User: The target is a DUF4186 family protein from an unclassified Methylobacterium, and the binder is an antibody Fv.

Target: MRHEKIREHYWSKPFDEKAAALVRKKGVDRVLSGISSRVASSIGKKANGFDGRQTKLEGNVIFYAQHATATCCRKCLSYWHDIPADRDLNPKESKYCEDLIVAYLRERLPSIESEKS

Starting design: VH: QVQLKESGPGLVAPSQSLSITCTVSGFSRTGSLDHWVRQPPGKGLEWLGVIFQTGRTKYNSALMSRVSISKDNSKSQVFLKMKSLQTDDTAMYYCARVEENPEDLDEEILYWGQGTSVTVSS VL: QAVVTQESALTTSPGETVTLTCRSSTGAIDDDYDVNWVQEKPDHLFTGLIGGDPYRLPGVPARFSGSLIGDKAALTITGAQTEDEAIYFCALERRSRMVFGGGTKLTVL

Predicted structure:
């Protein structure tokens, strides 16, 4: 994944101040623990009339990860990852999306990880 | 509604180990994390540590050599283990669960367990 | 390590507004912290009130509100009731580490 980044510009785009501040306040471990619930709430269900609107462009580093890995909506999952949009994610597909988001955050947050106690 | 119940040994001899189980029931969202907290008699609350949804842990630095937190998601249980207990480890022990809004990480819902009494006495 | 300080005791009357405060030894409490407020009733019954100031938890009466006032965190009870007699703890949280205040015993007479 690192050497073949989907949507290359999102892997270098600076985080906005709100997104960065939340990582400093909550810590990396808390941010990583929120990925499962974010995947479930934003892309877990089959596509409906609101597909393409689930993930904001900024404000949370998980949103940056979802745009960078094309896990931001069901249309993106279908086009980039061959995951059908007409059914809910199964457990393997959910894990796949979560792993992509984790990989992005582990690459992008090393300077913030240095603040671990 | 989410409910937490601690179950522990009640009485423990000095130098022995403590094991407490927190059982979570009711509706719970993904992304939860769990704290352990204790209250010695007549004193305030002391944070012991936290386990994240990922299984990572953080501990109170004063106690980290003696404290271990783990979980079993298939049984909806969180465990506290403490080694080398002394009489000043006598306290009420609580688990507390944080649930969060995945759209707004600033919003937290904190559920407390009922607590379990642990007395360390010879 | 921070020391979190609260009033040891406050007395109020039904219908009155009372404000409990929470202060950190390391400086002003600002938006780098999550401030939590919890209520303890007999026998050791803890109930969350404010989870990450200003967010009032579901089912908590509207008379409870959290805020930052100056360099302190505050819990305000607008129109106190007799059932509000309890011990109130604040907890400062950063990077999922918590430090609790000593607790304020609120008496409602």
């Amino acid at each position: 994944m690192r050497h073949e980044k989907i949507r290359e510009h999102y892997w270098s785009k600076p985080f906005d101040e709100k997104a960065a501040a939340l990582v400093r306040k909550k810590g990396v471990d808390r941010v990583l623990s929120g990925i499962s619930s974010r995947v479930a709430s934003s892309i877990g269900k089959k596509a409906n009339g609101f597909d393409g609107r689930q993930t904001k462009l900024e404000g949370n580093v998980i949103f940056y990860a979802q745009h960078a890995t094309a896990t931001c909506c069901r249309k993106c999952l279908s086009y980039w990852h061959d995951i059908p949009a007409d059914r809910d994610l199964n457990p393997k597909e959910s894990k796949y999306c979560e792993d992509l988001i984790v990989a992005y955050l582990r690459e992008r947050l090393p300077s913030i990880e240095s603040e671990k106690s | 509604q989410v409910q937490l119940k601690e179950s522990g040994p009640g009485l423990v001899a000095p130098s022995q180990s403590l094991s407490i189980t927190c059982t979570v029931s009711g509706f719970s969202r993904t992304g939860s994390l769990d704290h352990w907290v204790r209250q010695p008699p007549g004193k305030g609350l002391e944070w012991l540590g936290v386990i994240f949804q990922t299984g990572r842990t953080k501990y109170n630095s004063a106690l980290m050599s003696r404290v271990s937190i783990s979980k079993d998601n298939s049984k909806s249980q969180v465990f506290l283990k403490m080694k080398s207990l002394q009489t000043d480890d006598t306290a009420m022990y609580y688990c507390a669960r944080v649930e969060e809004n995945p759209e707004d990480l600033d919003e937290e819902i904190l559920y407390w367990g009922q607590g379990t009494s642990v007395t360390v006495s010879s | 390590q921070a020391v979190v300080t609260q009033e040891s005791a406050l007395t109020t009357s039904p219908g009155e507004t009372v404000t409990l405060t929470c202060r950190s030894s390391t400086g002003a409490i600002d938006d780098d912290y999550d401030v939590n407020w919890v209520q303890e009733k007999p026998d050791h019954l803890f109930t969350g009130l404010i989870g990450g100031d200003p967010y009032r938890l579901p089912g908590v009466p509207a008379r409870f509100s959290g805020s930052l006032i100056g360099d302190k965190a505050a819990l305000t009870i607008t129109g106190a009731q007799t059932e509000d007699e309890a011990i109130y703890f604040c907890a400062l949280e950063r990077r999922s580490r918590m430090v609790f205040g000593g607790g304020t015993k609120l008496t409602v007479l």

How does this design sit on the target?

Advisor: All structures and changes in binding described here are computed, not measured. Numbering runs sequentially along each chain; binder residues carry VH or VL, and unprefixed residues are the target's.

The antibody meets a positively charged helical surface with acidic side chains. VH D106 forms a salt bridge with K25, VL D34 with K25 and K26, VH E108 with K26 and R30, VH E100 and VL E93 with R30, and VH E103 with R38. VH F52 lies against D29 and R30, while VL R95 follows the stretch from R24 to G27.

User: What happens in the first trial, with VH L105S, VL Y33S and VL R95F?

Advisor: It comes out far behind the start in the prediction. Originally, VL R95 hydrogen-bonds to the backbones of R24 and K25 and pairs with E115, VH L105 has a backbone hydrogen bond to K26, and VL Y33 grazes K25. Phenylalanine lacks arginine's polar group, but the variant has no reliable pose to show what is lost.

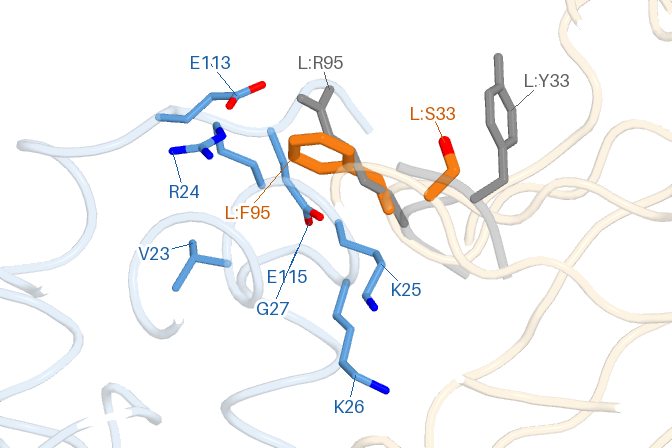
VL R95F and VL Y33S near target R24, K25 and E115, with old side chains gray, new ones orange and target residues blue. Throughout, dashed lines are the polar contacts of just the one model drawn; a bond that most other predictions lack is treated as absent in the text.

User: And VL R95K alone?

Advisor: The prediction puts it about level with the start. Lysine keeps the backbone bond with K25, the packing against K26 and G27, and the E115 salt bridge. The hydrogen bond to R24 goes, so it appears dispensable. The edit is not kept.

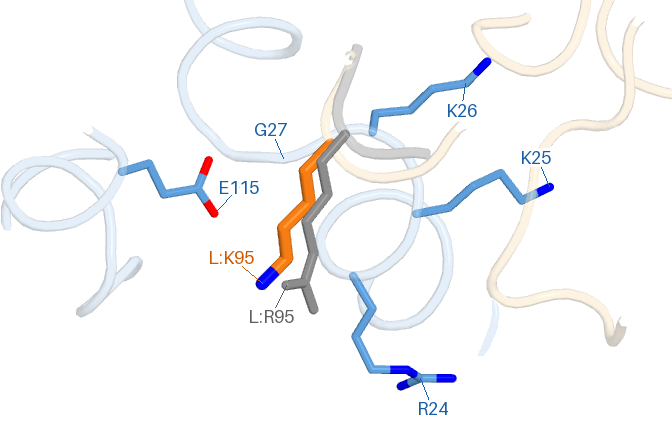
VL R95K beside target R24 through G27 and E115.

User: What about VH T30G?

Advisor: It makes essentially no predicted difference and is set aside. Threonine rests against S37, whereas glycine hardly reaches it, and VH E100 gains packing against R30. The threonine side chain seems to contribute little.

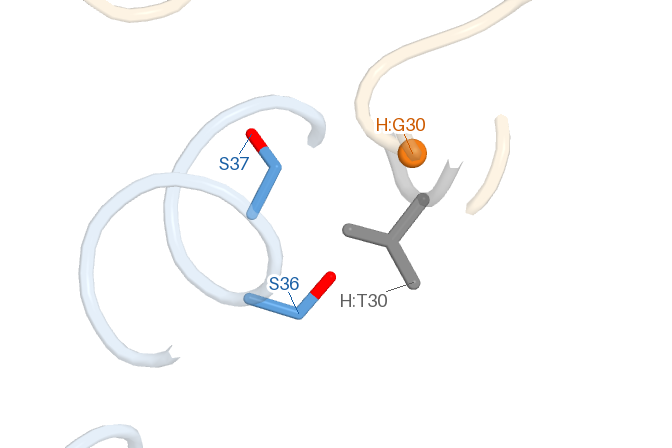
VH T30G beside target S36 and S37.

User: How do VH L33P, VH T54L, VH L105E and VH D106E fare together?

Advisor: They fall far behind in the prediction. VH P33 still meets R30, but VH 54 leaves S33, VH 105 loses its backbone bond to K26, and VH 106 switches from K25 to K18. VH E103 also loses its bridge to R38. Extra negative charge apparently cannot substitute for placement, though no edit is isolated.

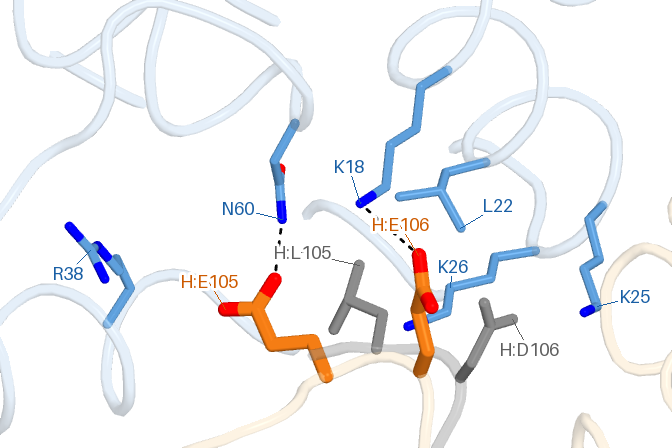
VH D106E and VH L105E with target K18, K25, K26 and N60.

User: What of VH L33F with VL D31Q, VL D34Q and VL R94K?

Advisor: This set comes out behind in the prediction. VL Q34 still lies against K25 but lacks aspartate's salt bridges to K25 and K26. The other edited positions keep similar contacts, so neutralizing that acid is a plausible cause, despite a new bridge from VH E100 to K26.

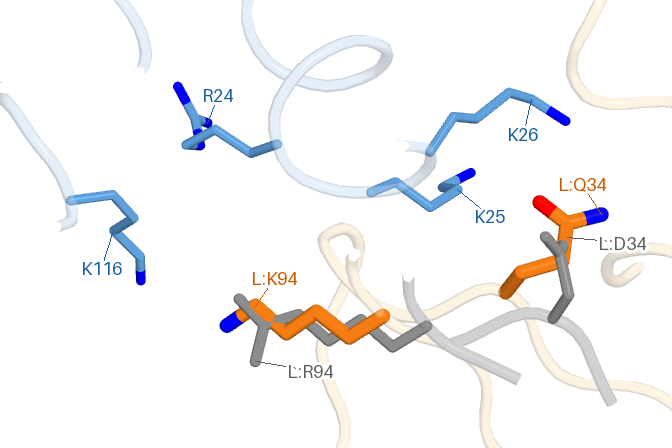
VL D34Q and VL R94K near target R24, K25 and K26.

User: What does VH L105F do alone?

Advisor: It roughly ties with the start in the prediction and is not retained. The backbone bond to K26 stays, and the ring reaches the hydrophobic L22 and I62. That looks like suitable chemistry, but added contact need not improve predicted binding.

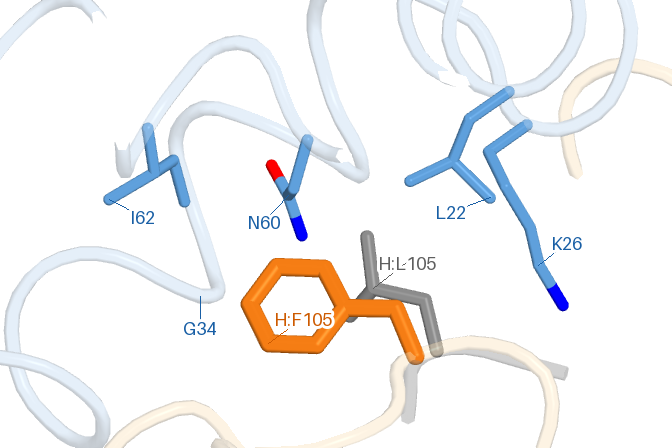
VH L105F among target L22, K26 and I62.

User: And VL D31L?

Advisor: The prediction places it behind. Aspartate only skims K25, and leucine only skims E17, A21 and K25. Elsewhere, VL R95 loses packing against K26. Weaker long-range attraction to the basic surface is possible, but the direct contacts explain little.

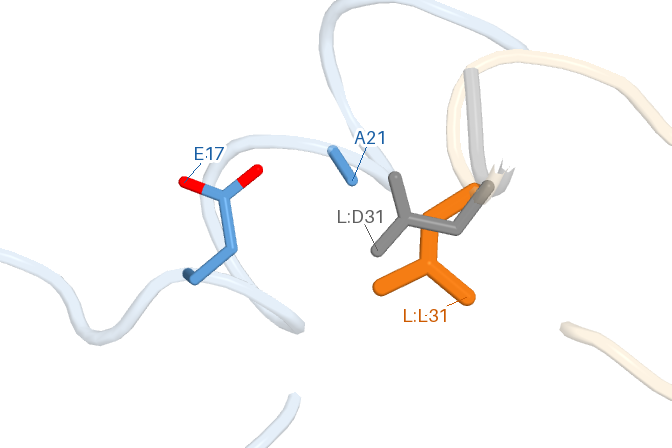
VL D31L near target E17 and A21, with the old binder laid onto the new pose.

User: How about VH T30S, VH G31M, VL R95Q and VL S96R?

Advisor: That trial lands far behind in the prediction, with no dependable pose. Beforehand, VH T30 and VH G31 sit by S37, and VL S96 by K26 and R30. An arginine there might be repelled, and VL Q95 cannot form the E115 salt bridge, but both explanations are conjecture.

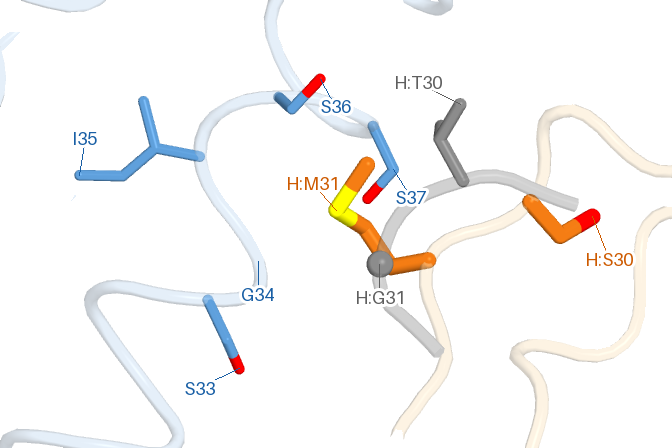
VH G31M and VH T30S near target S33 through S37, with the variant laid onto the earlier design's pose.

User: What follows from VH T54S, VH R56G, VH D106R and VL R94T?

Advisor: In the prediction, they come out far behind. The edits remove the side chains bridging VH 56 to D29 and VH 106 to K25, and put a positive charge where an acid faced lysine. Charge mismatch is a reasonable suspicion, although the new pose is too uncertain to read.

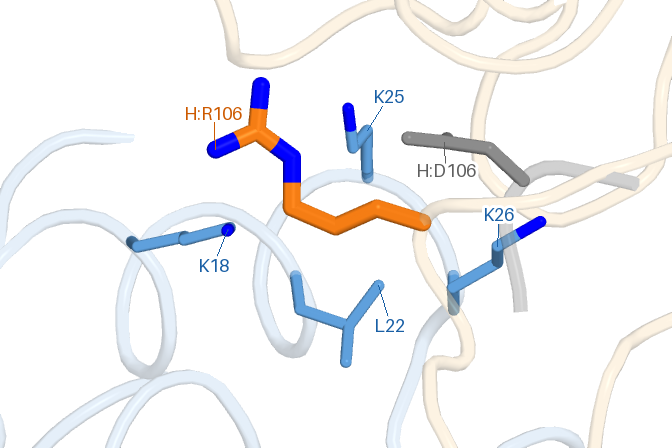
VH D106R with target K18, L22, K25 and K26.

User: And VH F52E, VH E108Y, VL Y33W and VL R95H?

Advisor: They finish behind the start in the prediction. VH 52 loses its packing against D29 and R30, and VH 108 its bridges to K26 and R30. VL H95 keeps the bonds to the target backbone but not the E115 pairing, while VL 33 stays peripheral. Any of these losses could matter.

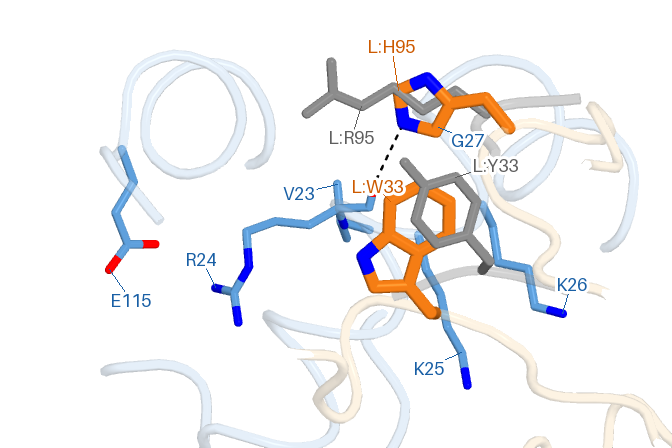
VL R95H and VL Y33W near target R24 through G27 and E115.

User: What about VH E103D, VH L105F, VL D32G and VL R95K?

Advisor: This combination comes out ahead in the prediction and becomes the best design so far, with all four edits carried forward. The shorter VH D103 still pairs with R38, and neighboring VH P102 gains packing against S41. VH F105 meets L22 but lacks the K26 bond here. VL K95 holds K25 through G27 without the R24 and E115 contacts, and VL 32 remains marginal.

VH L105F and VL R95K were each neutral alone, so the gain may come from the other edits or from the combination.

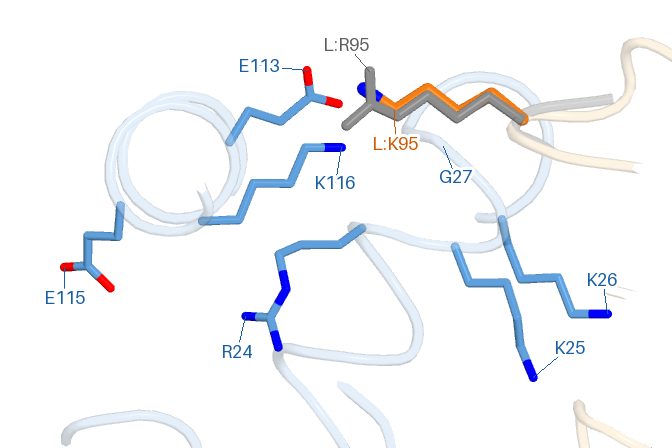
VL R95K with target R24 through G27 and E115.

User: On that design, what do VH G31L, VH P102L and VH F105Y do?

Advisor: They slip behind it in the prediction. VH L31 gains packing against R30 and S33, and VH Y105 still meets L22. However, VH L102 trades proline's contacts with S37 and S41 for a backbone bond to N60, and VL D31 ends up near the like-charged E17. Losing the rigid proline may reshape its loop.

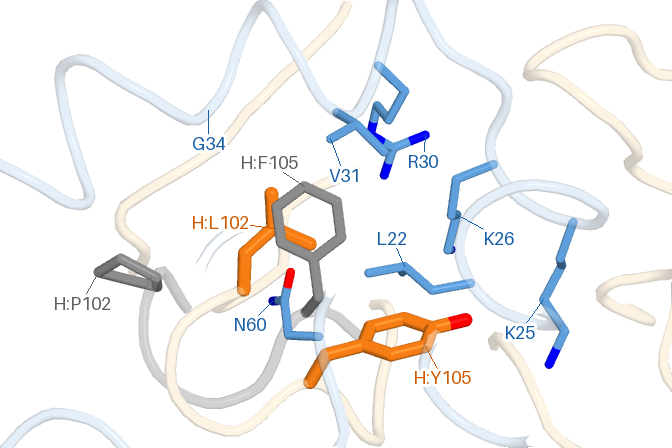
VH F105Y and VH P102L with target L22, K26, G34 and N60.

User: And VH G31N alone?

Advisor: It moves ahead in the prediction and is kept. Glycine scarcely reaches S33 and S37, whereas asparagine hydrogen-bonds to S33 and nestles against S33 and G34. A compact polar side chain seems to suit these small residues, enough to offset losing a VH T30 bond to the S37 backbone and VH F52 packing against S33.

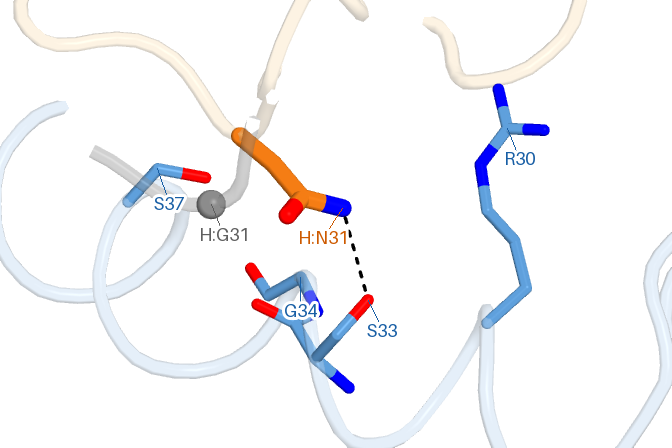
VH G31N beside target S33, G34 and S37.

User: What happens on adding VH T30G, VH N101D and VL D31E?

Advisor: The result is ahead in the prediction, so all three join the best design so far. VH 30 goes from grazing S37 to bonding with it through the backbone, VH N31 gains a similar bond, and VH F52 regains S33. VH 101 still has no stable contact, and VL 31 only brushes K25. Glycine may help the loop settle, but it was neutral alone earlier, and the added charge could also contribute.

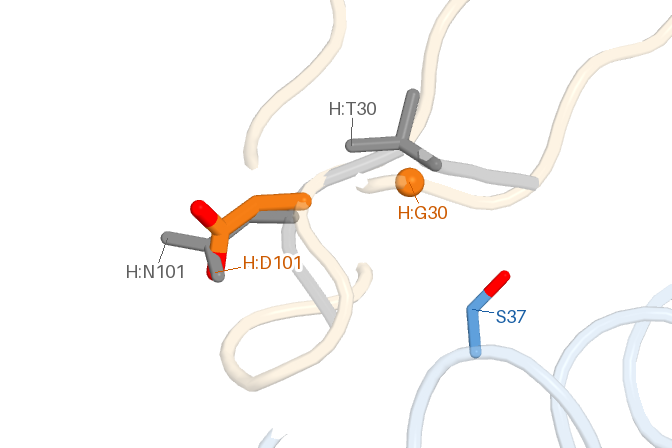
VH T30G and VH N101D with target S37.

User: How do VH L33Y, VH F52L, VH E100D and VH F105L compare?

Advisor: They drop far behind the best design so far in the prediction. VH Y33 and VH D100 preserve their positions' R30 contacts. But VH L52 loses D29, R30 and S33, and VH L105 keeps L22 while losing G34 and I62, which phenylalanine reaches in this design. VH G30 also loses its S37 bond. Leucine may cover too little surface to replace these rings.

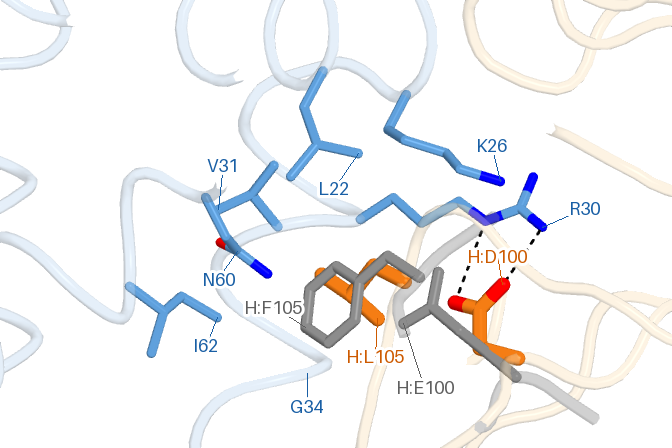
VH F105L and VH E100D with target L22, R30, G34 and I62.

User: What about VH F52L with VH T54N and VL Y55N?

Advisor: Here the prediction leaves the variant behind. VH L52 and VH N54 merely brush D29, giving up the packing along D29, R30 and S33, and the VH G30 bond to S37 disappears. VL 55 has no stable contact either way. This again suggests the ring matters, without isolating it.

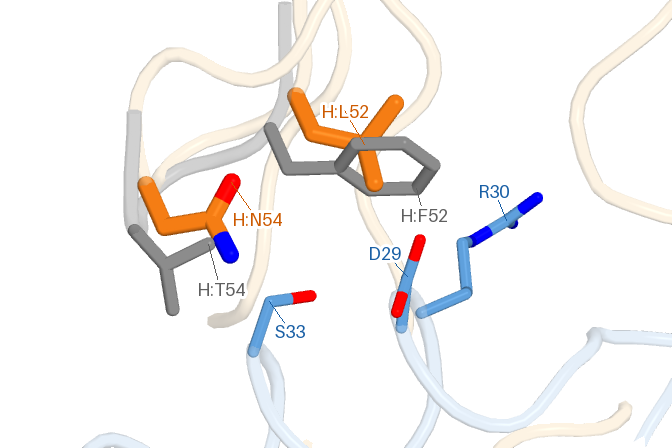
VH F52L and VH T54N beside target D29, R30 and S33.

User: And VH G30L, VH D103N, VL Y33F and VL D34N?

Advisor: These come out behind in the prediction. VH N103 hydrogen-bonds to R38 and S41, and VL N34 still rests against K25, but both lose their salt bridges. VH 30 and VH N31 lose their backbone bonds to S37, while VL 33 stays marginal. The amides preserve shape without charge, which may account for part of the decline.

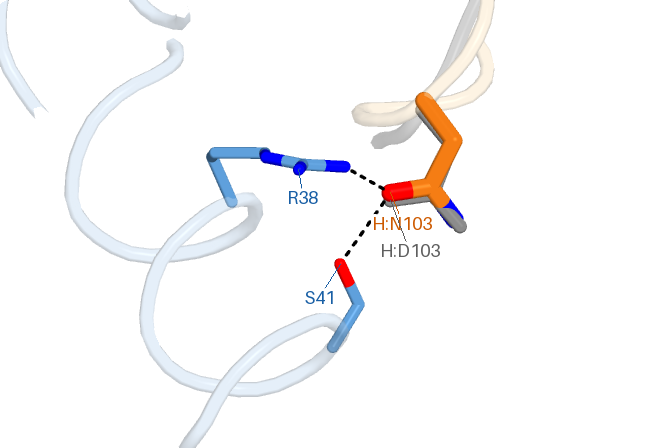
VH D103N beside target R38 and S41.

User: Which design is best overall, and what does this target want?

Advisor: The best carries VH T30G, VH G31N, VH N101D, VH E103D, VH L105F, VL D31E, VL D32G and VL R95K. It comes out far ahead of the start in the prediction, with a confidently modelled interface.

Final design: VH: QVQLKESGPGLVAPSQSLSITCTVSGFSRGNSLDHWVRQPPGKGLEWLGVIFQTGRTKYNSALMSRVSISKDNSKSQVFLKMKSLQTDDTAMYYCARVEEDPDDFDEEILYWGQGTSVTVSS VL: QAVVTQESALTTSPGETVTLTCRSSTGAIDEGYDVNWVQEKPDHLFTGLIGGDPYRLPGVPARFSGSLIGDKAALTITGAQTEDEAIYFCALERKSRMVFGGGTKLTVL

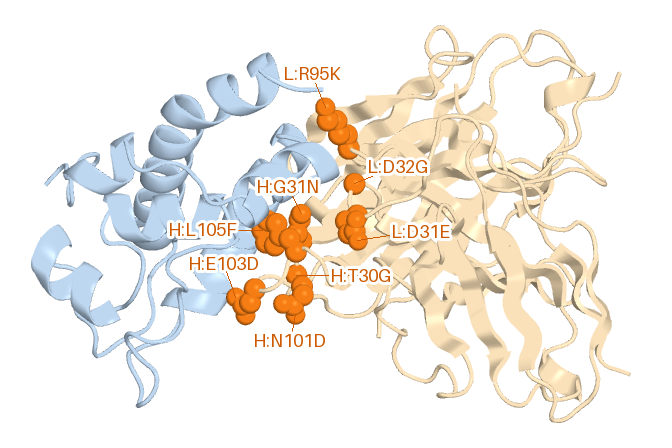
The whole final complex, with the target pale blue, the binder pale orange and side chains that differ from the start as orange spheres.

The predictions favor well-placed acids facing K25, K26, R30 and R38, supplied by VH E100, VH D103, VH D106, VH E108, VL D34 and VL E93, with VH R56 opposite D29. They also favor phenylalanine at VH 52 and VH 105 for packing, proline at VH 102, and glycine followed by asparagine at VH 30 and VH 31, along S33 to S37. Either arginine or lysine serves at VL 95.

Variants that neutralize or reverse the bridging acids, replace the VH 52 ring or put other residues at VL 95 fare worse in the predictions, so those changes look best avoided. Most of this evidence comes from grouped edits; only VH G31N shows a predicted gain on its own.